Student: The target is a bacterial type II toxin-antitoxin system RelE/ParE family toxin: MPYEIVLTVEAIGDLRNLRADLRSKARSAIETYLRYEPMKVSKSRIKRLRGLLHPEYRLRVDELRVFYDIRENTVEVLAIVPKSEAEDWLEQNGEADEGSNSERSSE

The starting binder is a nanobody, numbered sequentially along its chain: QLQLVESGGGLVQAGGSMRLSCAASGSNNLIGIGWHRQAPGKQRELVAAIDRGKSFYDDSVKGRFTISRDNTKNTVYLQMNSLKVEDTAVYYCARLLLEPDKSTYWGQGTQVTVSS

The two are predicted to dock like this:
Amino acid sequence: MPYEIVLTVEAIGDLRNLRADLRSKARSAIETYLRYEPMKVSKSRIKRLRGLLHPEYRLRVDELRVFYDIRENTVEVLAIVPKSEAEDWLEQNGEADEGSNSERSSE
Amino acid sequence: QLQLVESGGGLVQAGGSMRLSCAASGSNNLIGIGWHRQAPGKQRELVAAIDRGKSFYDDSVKGRFTISRDNTKNTVYLQMNSLKVEDTAVYYCARLLLEPDKSTYWGQGTQVTVSS
Repeated sequence: MPYEIVLTVEAIGDLRNLRADLRSKARSAIETYLRYEPMKVSKSRIKRLRGLLHPEYRLRVDELRVFYDIRENTVEVLAIVPKSEAEDWLEQNGEADEGSNSERSSE
Repeated sequence: QLQLVESGGGLVQAGGSMRLSCAASGSNNLIGIGWHRQAPGKQRELVAAIDRGKSFYDDSVKGRFTISRDNTKNTVYLQMNSLKVEDTAVYYCARLLLEPDKSTYWGQGTQVTVSS
């Protein structure tokens, strides 16, 4: 059964601000990799962001990073940011586990 | 599965106000809910959206429209003030979708007609 894919207010804004070719790539990658197997960690695509309560996962789309959470059968896309901004985004928006001081990577 | 039903549309004079309701059932997860509108011969456009603590407004409605959520009623509202004739459209409530033009998630909508 496919997952429902929902964008947050921030994520829809991120998507709308992308150039058309990057927006098309982001949409295609989110559909391809997150519709059925959003938790399938891979070397080049999906990473579990350990030590964070939110976001739980990151999808790599060329120079873009898609941050998302999974709730039951729903993928909640929180942001779509350039690689160069990903660490700052995580610092400003991420929610760490209680007592955690683990290093995190969006690469 | 989340179900969303729009209501509250009708006829109103320019300068008037109207509140649309988007009643949700089947889920308490109201992340990424938006009001869209489609005027005759035009593409559907996102007018306003809301999630936990953030809202979005299209420039054409900023300062006139307010989106809000009542968690006790599981309902999202669109308060429309200072209505203009160009606000005339069918208004739809839906999740913020990856591919909105290819979706079958659109309901019947609710007609808003603004007369001069």

Tutor: Every structure and binding outcome here is predicted rather than measured.

Student: Should the binder's N29S+F56I mutant bind worse than the starting design?

Tutor: Yes, it is predicted to be worse. In CDR1, N29 hydrogen-bonds to target E76, which the shorter serine hardly reaches. In CDR2, isoleucine rests against target V9, which F56 only grazes. The lost bond may outweigh that packing, but the substitutions are not separated. The start remains our reference until a mutant beats it.

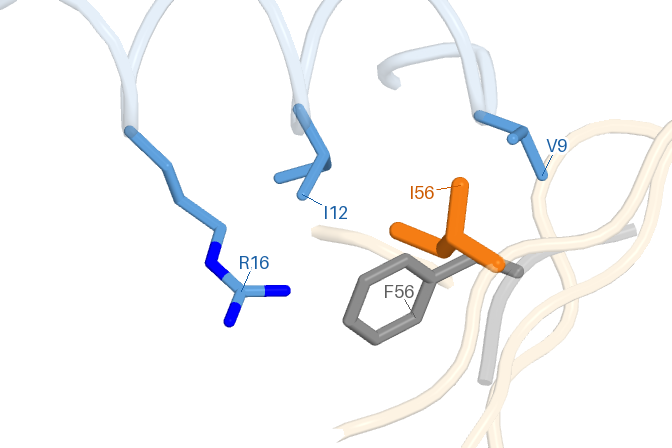
F56I near target V9, I12 and R16, with the old side chain gray, the new one orange and target residues blue. Here and below, any dashes link polar atoms that lie close in one sampled model; the text counts only contacts that most of the models share.

Student: Is the effect of D51Y+E99W on predicted affinity enhancing, neutral or detrimental?

Tutor: Strongly detrimental. D51 in CDR2 hydrogen-bonds to the backbone of target V9, whereas tyrosine contacts target T8 and E76. Binder K54 also loses its salt bridge to target E10, suggesting that the bulky ring displaces the loop. A new hydrogen bond from W99 in CDR3 to target E31 does not compensate.

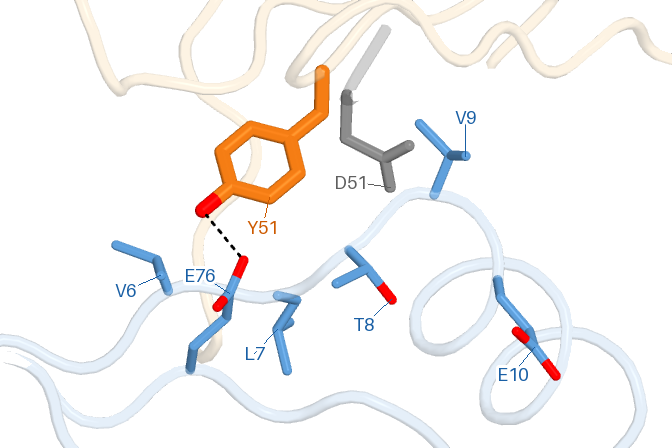
D51Y near target T8, V9, E10 and E76.

Student: Is modelled binding diminished in I50M+L96W?

Tutor: Yes, greatly. L96 in CDR3 nestles against target L7, V9 and I12. Tryptophan keeps the backbone hydrogen bond to L7 but loses the packing there, perhaps being too large for this hydrophobic patch. In CDR2, I50M gives up a faint contact with target V9.

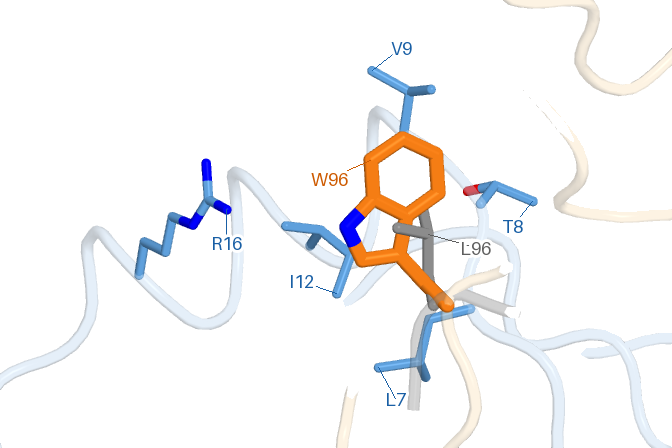
L96W beside target L7, V9 and I12.

Student: Is predicted binding better after S55D+L97T, or not?

Tutor: Not. It's worse. S55 in CDR2 and L97 in CDR3 only skim the target, but binder K54 loses its hold on target V9 and E10. One possibility is that the new neighbouring aspartate draws the lysine away.

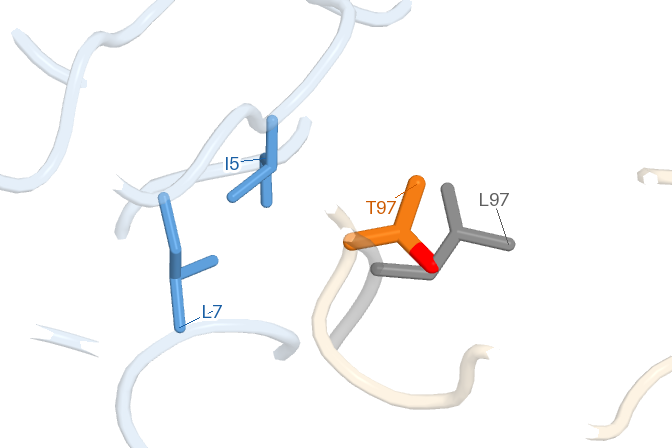
L97T beside target I5 and L7.

Student: We are deciding what to keep, so should D58E+L96W bind worse than the reference?

Tutor: Yes, the prediction is worse. Neither acid at binder position 58 has a stable target contact. Tryptophan retains leucine's contacts this time, but binder L98 loses its backbone hydrogen bond to target R27, and binder K54 leaves target V9. The larger ring may fit only at its neighbours' expense.

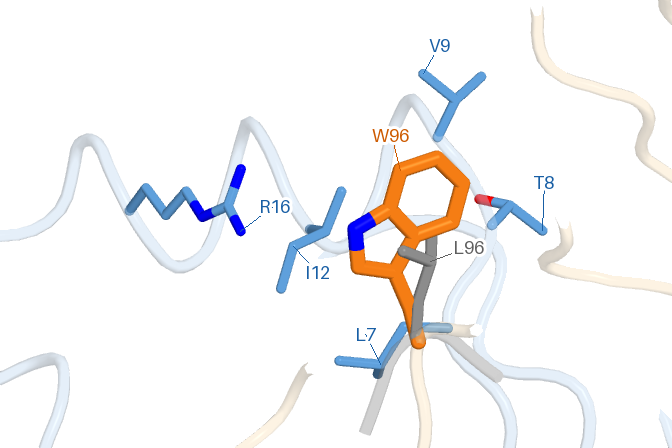
L96W with target L7, V9, I12 and R16.

Student: How would you classify the effect of S55I+L97V on computed affinity?

Tutor: Enhancing, so this mutant becomes the reference. The contacts do not explain why: both positions still touch the target only lightly. Binder N29 even loses its hydrogen bond to target E76, so that bond appears dispensable.

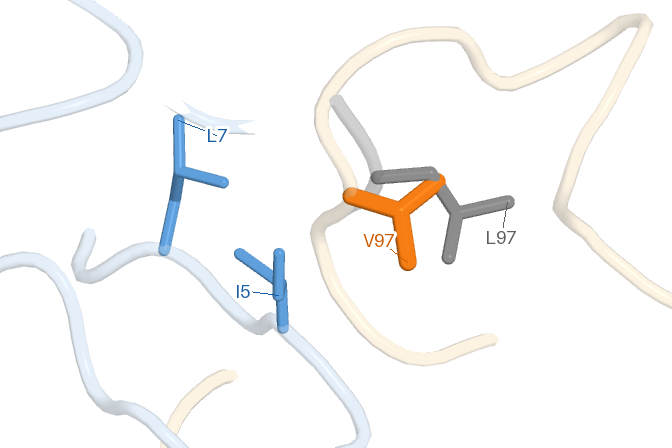
L97V beside target I5 and L7.

Student: Is binding expected to be diminished in I55T+R95G?

Tutor: Yes, severely. R95 in CDR3 forms a salt bridge with target E4 and lies against V6 on the same strand, and glycine can do neither. Position 55 stays marginal, while binder D51 and K54 lose their bonds to target V9 and E10. Removing the arginine is the likelier cause, though it is not tested alone.

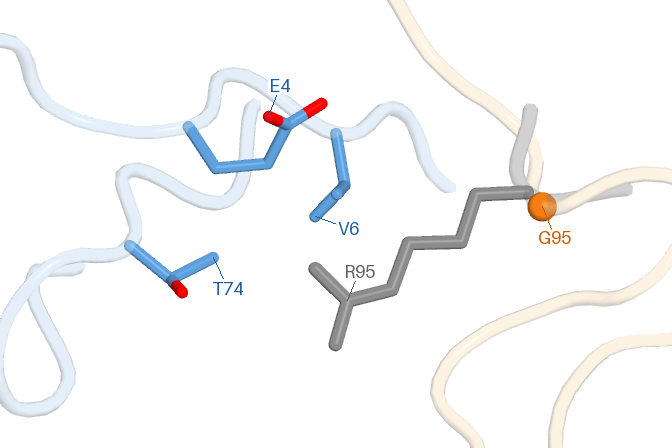
R95G near target E4, V6 and T74.

Student: Does I31L+L98E improve predicted binding, or not?

Tutor: No, it is about the same, so the reference stands. In CDR1, L31 keeps the packing against target E76 but not V6. Binder E98 gains a salt bridge with target R35 but sits near the negative target E31, so attraction and repulsion may cancel.

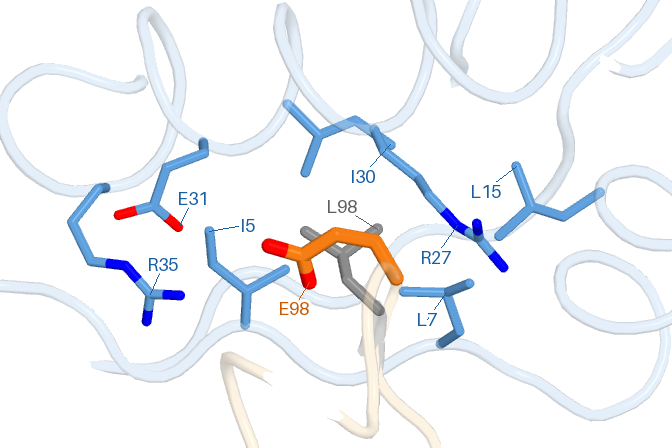
L98E among target R27, I30, E31 and R35.

Student: Should I31L+L98N bind worse than the reference?

Tutor: No, it is predicted to bind better, and both substitutions carry forward. Asparagine gives up leucine's packing against target L7, stays against target R27 and I30, and adds hydrogen bonds to target E31 and the R27 backbone. Binder L31 makes only glancing contacts. Since the previous mutant shares I31L, asparagine outperforms glutamate here, probably because its neutral amide donates hydrogen bonds without charge repulsion.

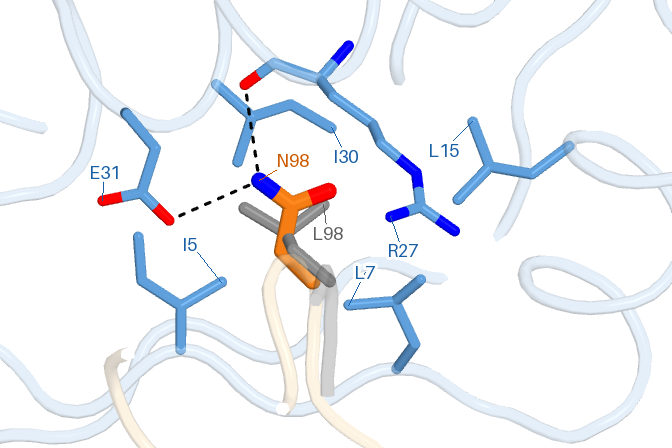
L98N among target L7, R27, I30 and E31.

Student: Is N98R+E99Y enhancing, neutral or detrimental for predicted affinity?

Tutor: Highly detrimental. The binder can no longer be placed reliably, so its new contacts are unknown. In the reference, N98 and E99 sit against the target helix carrying R27 and E31. Two larger side chains may crowd that helix and forfeit asparagine's hydrogen bonds.

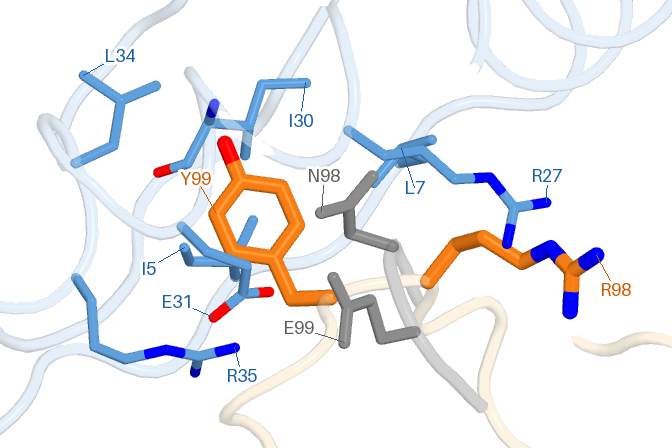
N98R+E99Y laid onto the reference pose, near target R27, I30, E31 and R35.

Student: Does K54I+E99D diminish modelled binding?

Tutor: Yes, sharply, and again no trustworthy pose emerges. Binder K54 lays its hydrocarbon stem against target V9 and pairs its charged tip with target E10. Isoleucine cannot supply that charge, which may matter more than shortening the acid at 99.

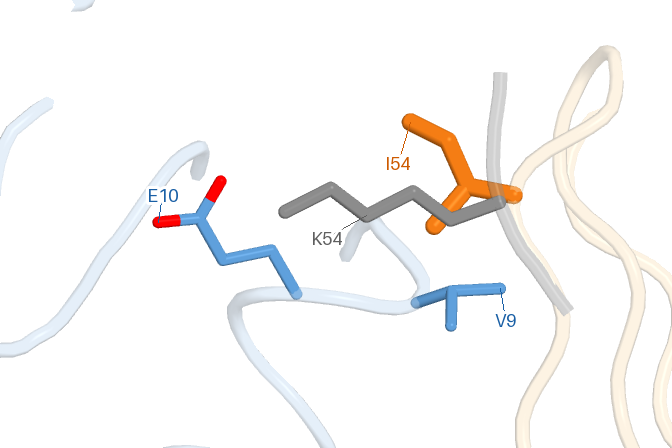
K54I laid onto the reference pose, beside target V9 and E10.

Student: Is binding expected to be better after L31D+L96F?

Tutor: No, far worse, with a pose too uncertain to interpret. Phenylalanine puts another aromatic ring where leucine fits target L7, V9 and I12, and aspartate could be repelled by nearby target E76. Either might be responsible.

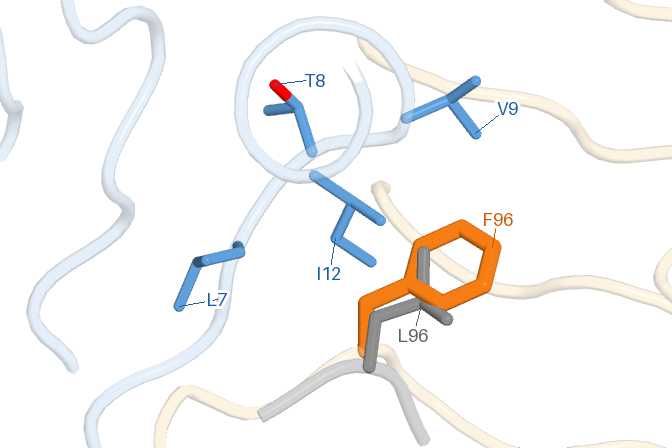
L96F beside target L7, V9 and I12.

Student: Would you expect L30D+F56L to bind worse than the reference?

Tutor: No, the prediction is better, making it the new reference. In CDR1, L30 has no lasting target contact, whereas D30 forms a salt bridge with target R71. Binder N28 also gains hydrogen bonds to target R71 and T74. At 56, phenylalanine's contact with target R16 gives way to leucine's with target V9. Both the charge pairing and the hydrophobic packing plausibly help.

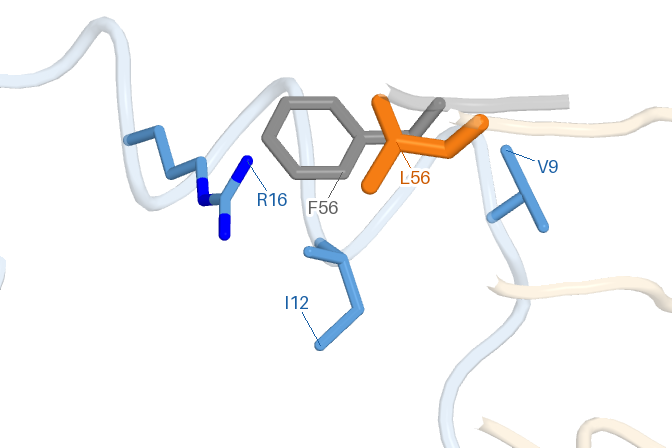
F56L near target V9, I12 and R16.

Student: How do you classify D30S+D51K for computed affinity?

Tutor: Very detrimental, and no dependable pose remains. Serine removes the charge that pairs with target R71. Lysine cannot accept a hydrogen bond from the backbone of target V9 as aspartate can, and the start of a helix, where V9 sits, generally prefers a negative neighbour. Both losses may contribute.

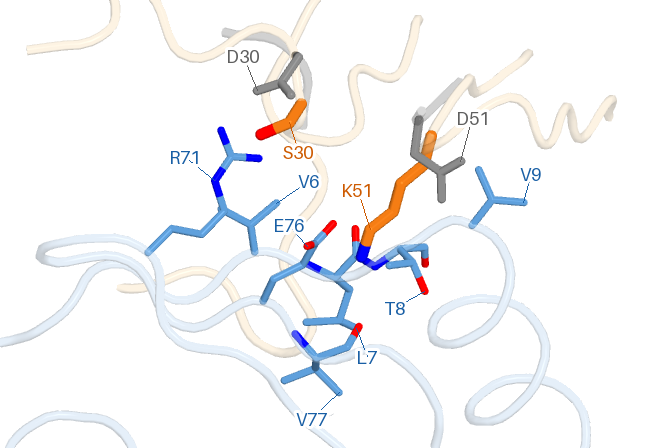
D30S+D51K laid onto the reference pose, near target T8, V9, R71 and E76.

Student: Is predicted binding diminished in R52S+P100E?

Tutor: Yes, diminished. In CDR2, serine removes R52's salt bridge to target E76, along with its closeness to the like-charged target R71. In CDR3, P100 only brushes target R27, while glutamate leans on it and hydrogen-bonds to target S28. New salt bridges form nearby, but binder N98 loses its backbone bond to target R27 and its packing against target I30. Proline may hold the loop in a useful shape.

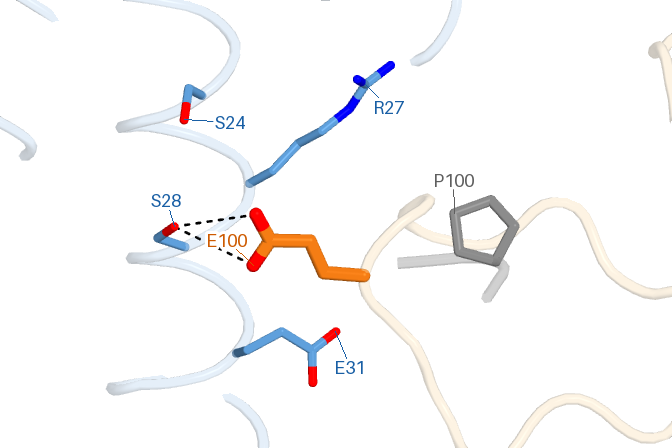
P100E near target R27, S28 and E31, with the old binder laid onto the new pose.

Student: Is modelled binding better after R52S+E99D, or not?

Tutor: Not better; essentially unchanged, so we keep the reference. The bridge to target E76 goes again, D99 withdraws from the like-charged target E31, and binder D58 gains a salt bridge with target R16. Unless these substitutions offset each other, their tolerance points to P100E and K54I as the causes of the earlier declines.

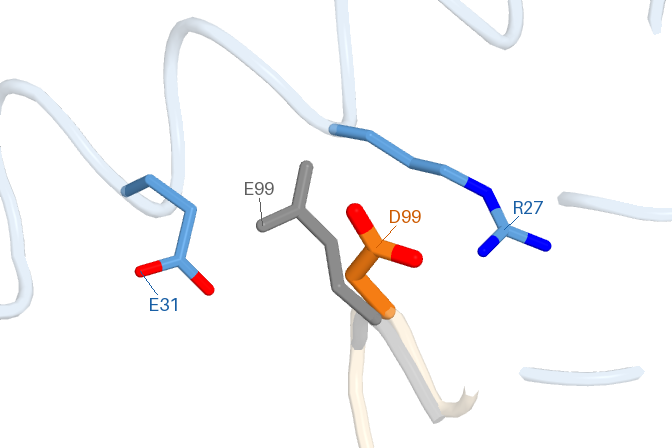
E99D beside target R27 and E31.

Student: Should N28I+N98L bind worse than the reference?

Tutor: Yes, it is predicted to be worse. Isoleucine loses N28's hydrogen bonds to target R71 and T74. Leucine at 98 regains packing against target L7 but loses the bonds to target R27 and E31. The salt bridges from binder D30 and R95 also disappear. Hydrophobic side chains seem a poor exchange for this pair of amides.

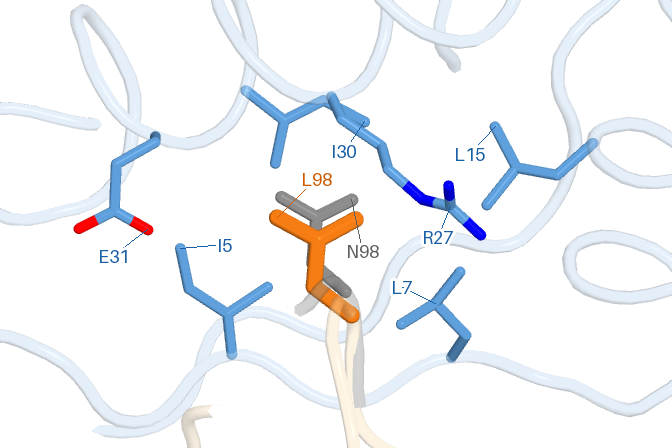
N98L among target L7, R27, I30 and E31.

Student: Is G32A+K54R enhancing, neutral or detrimental for expected affinity?

Tutor: Detrimental, though the contacts offer little explanation. Arginine preserves lysine's interactions with target V9 and E10, and alanine in CDR1, like glycine, only grazes target V6 and L7. Binder D51 loses its packing against target T8, which could reflect crowding.

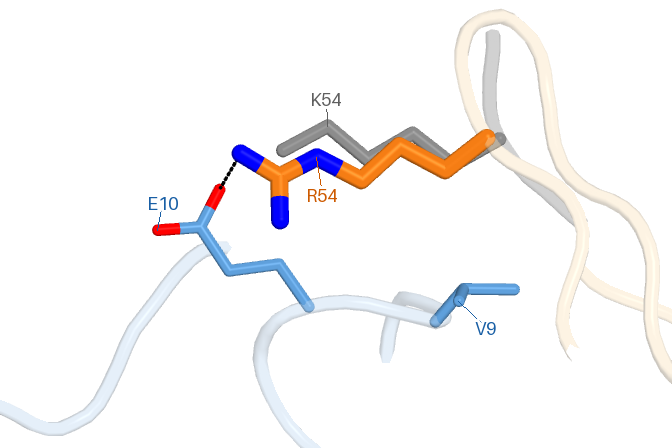
K54R beside target V9 and E10.

Student: Which design is best overall?

Tutor: The one carrying L30D+I31L+S55I+F56L+L97V+L98N, which has a confidently modelled interface and is predicted to bind far better than the start: QLQLVESGGGLVQAGGSMRLSCAASGSNNDLGIGWHRQAPGKQRELVAAIDRGKILYDDSVKGRFTISRDNTKNTVYLQMNSLKVEDTAVYYCARLVNEPDKSTYWGQGTQVTVSS

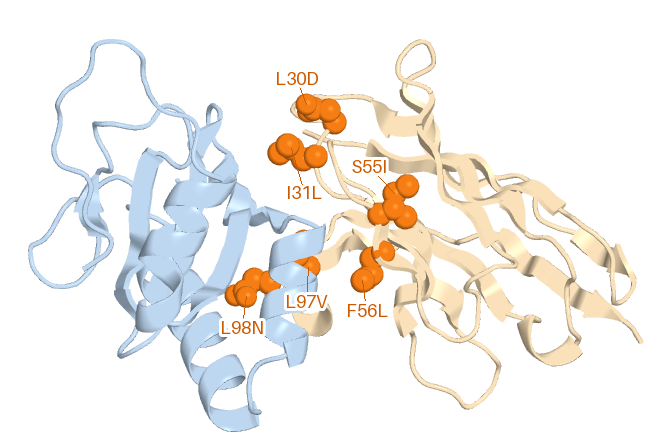
The final complex, with the target pale blue, the binder pale orange and side chains that differ from the start as orange spheres.

Student: What does this target want from a binder?

Tutor: The predictions favor a compact hydrophobic centre surrounded by matched polar contacts, although paired substitutions leave individual contributions inferred. At the centre, binder L96 bonds backbone to backbone with target L7 and covers target V9 and I12, with binder L56 also against V9.

Around it, they favor aspartate at 51 for the target V9 backbone, lysine at 54 for target E10, and arginine at 95 for target E4. Asparagine at 98 suits target R27 and E31, while binder N28 and D30 supply an amide and an acid for target T74 and R71. Binder positions 52 and 99 appear more tolerant, at least of smaller residues.

The predictions argue against aromatic rings at 96, large residues at 51, removing the positive charge at 54 or 95, and probably replacing the proline at 100. New contacts seldom pay when they cost these established ones.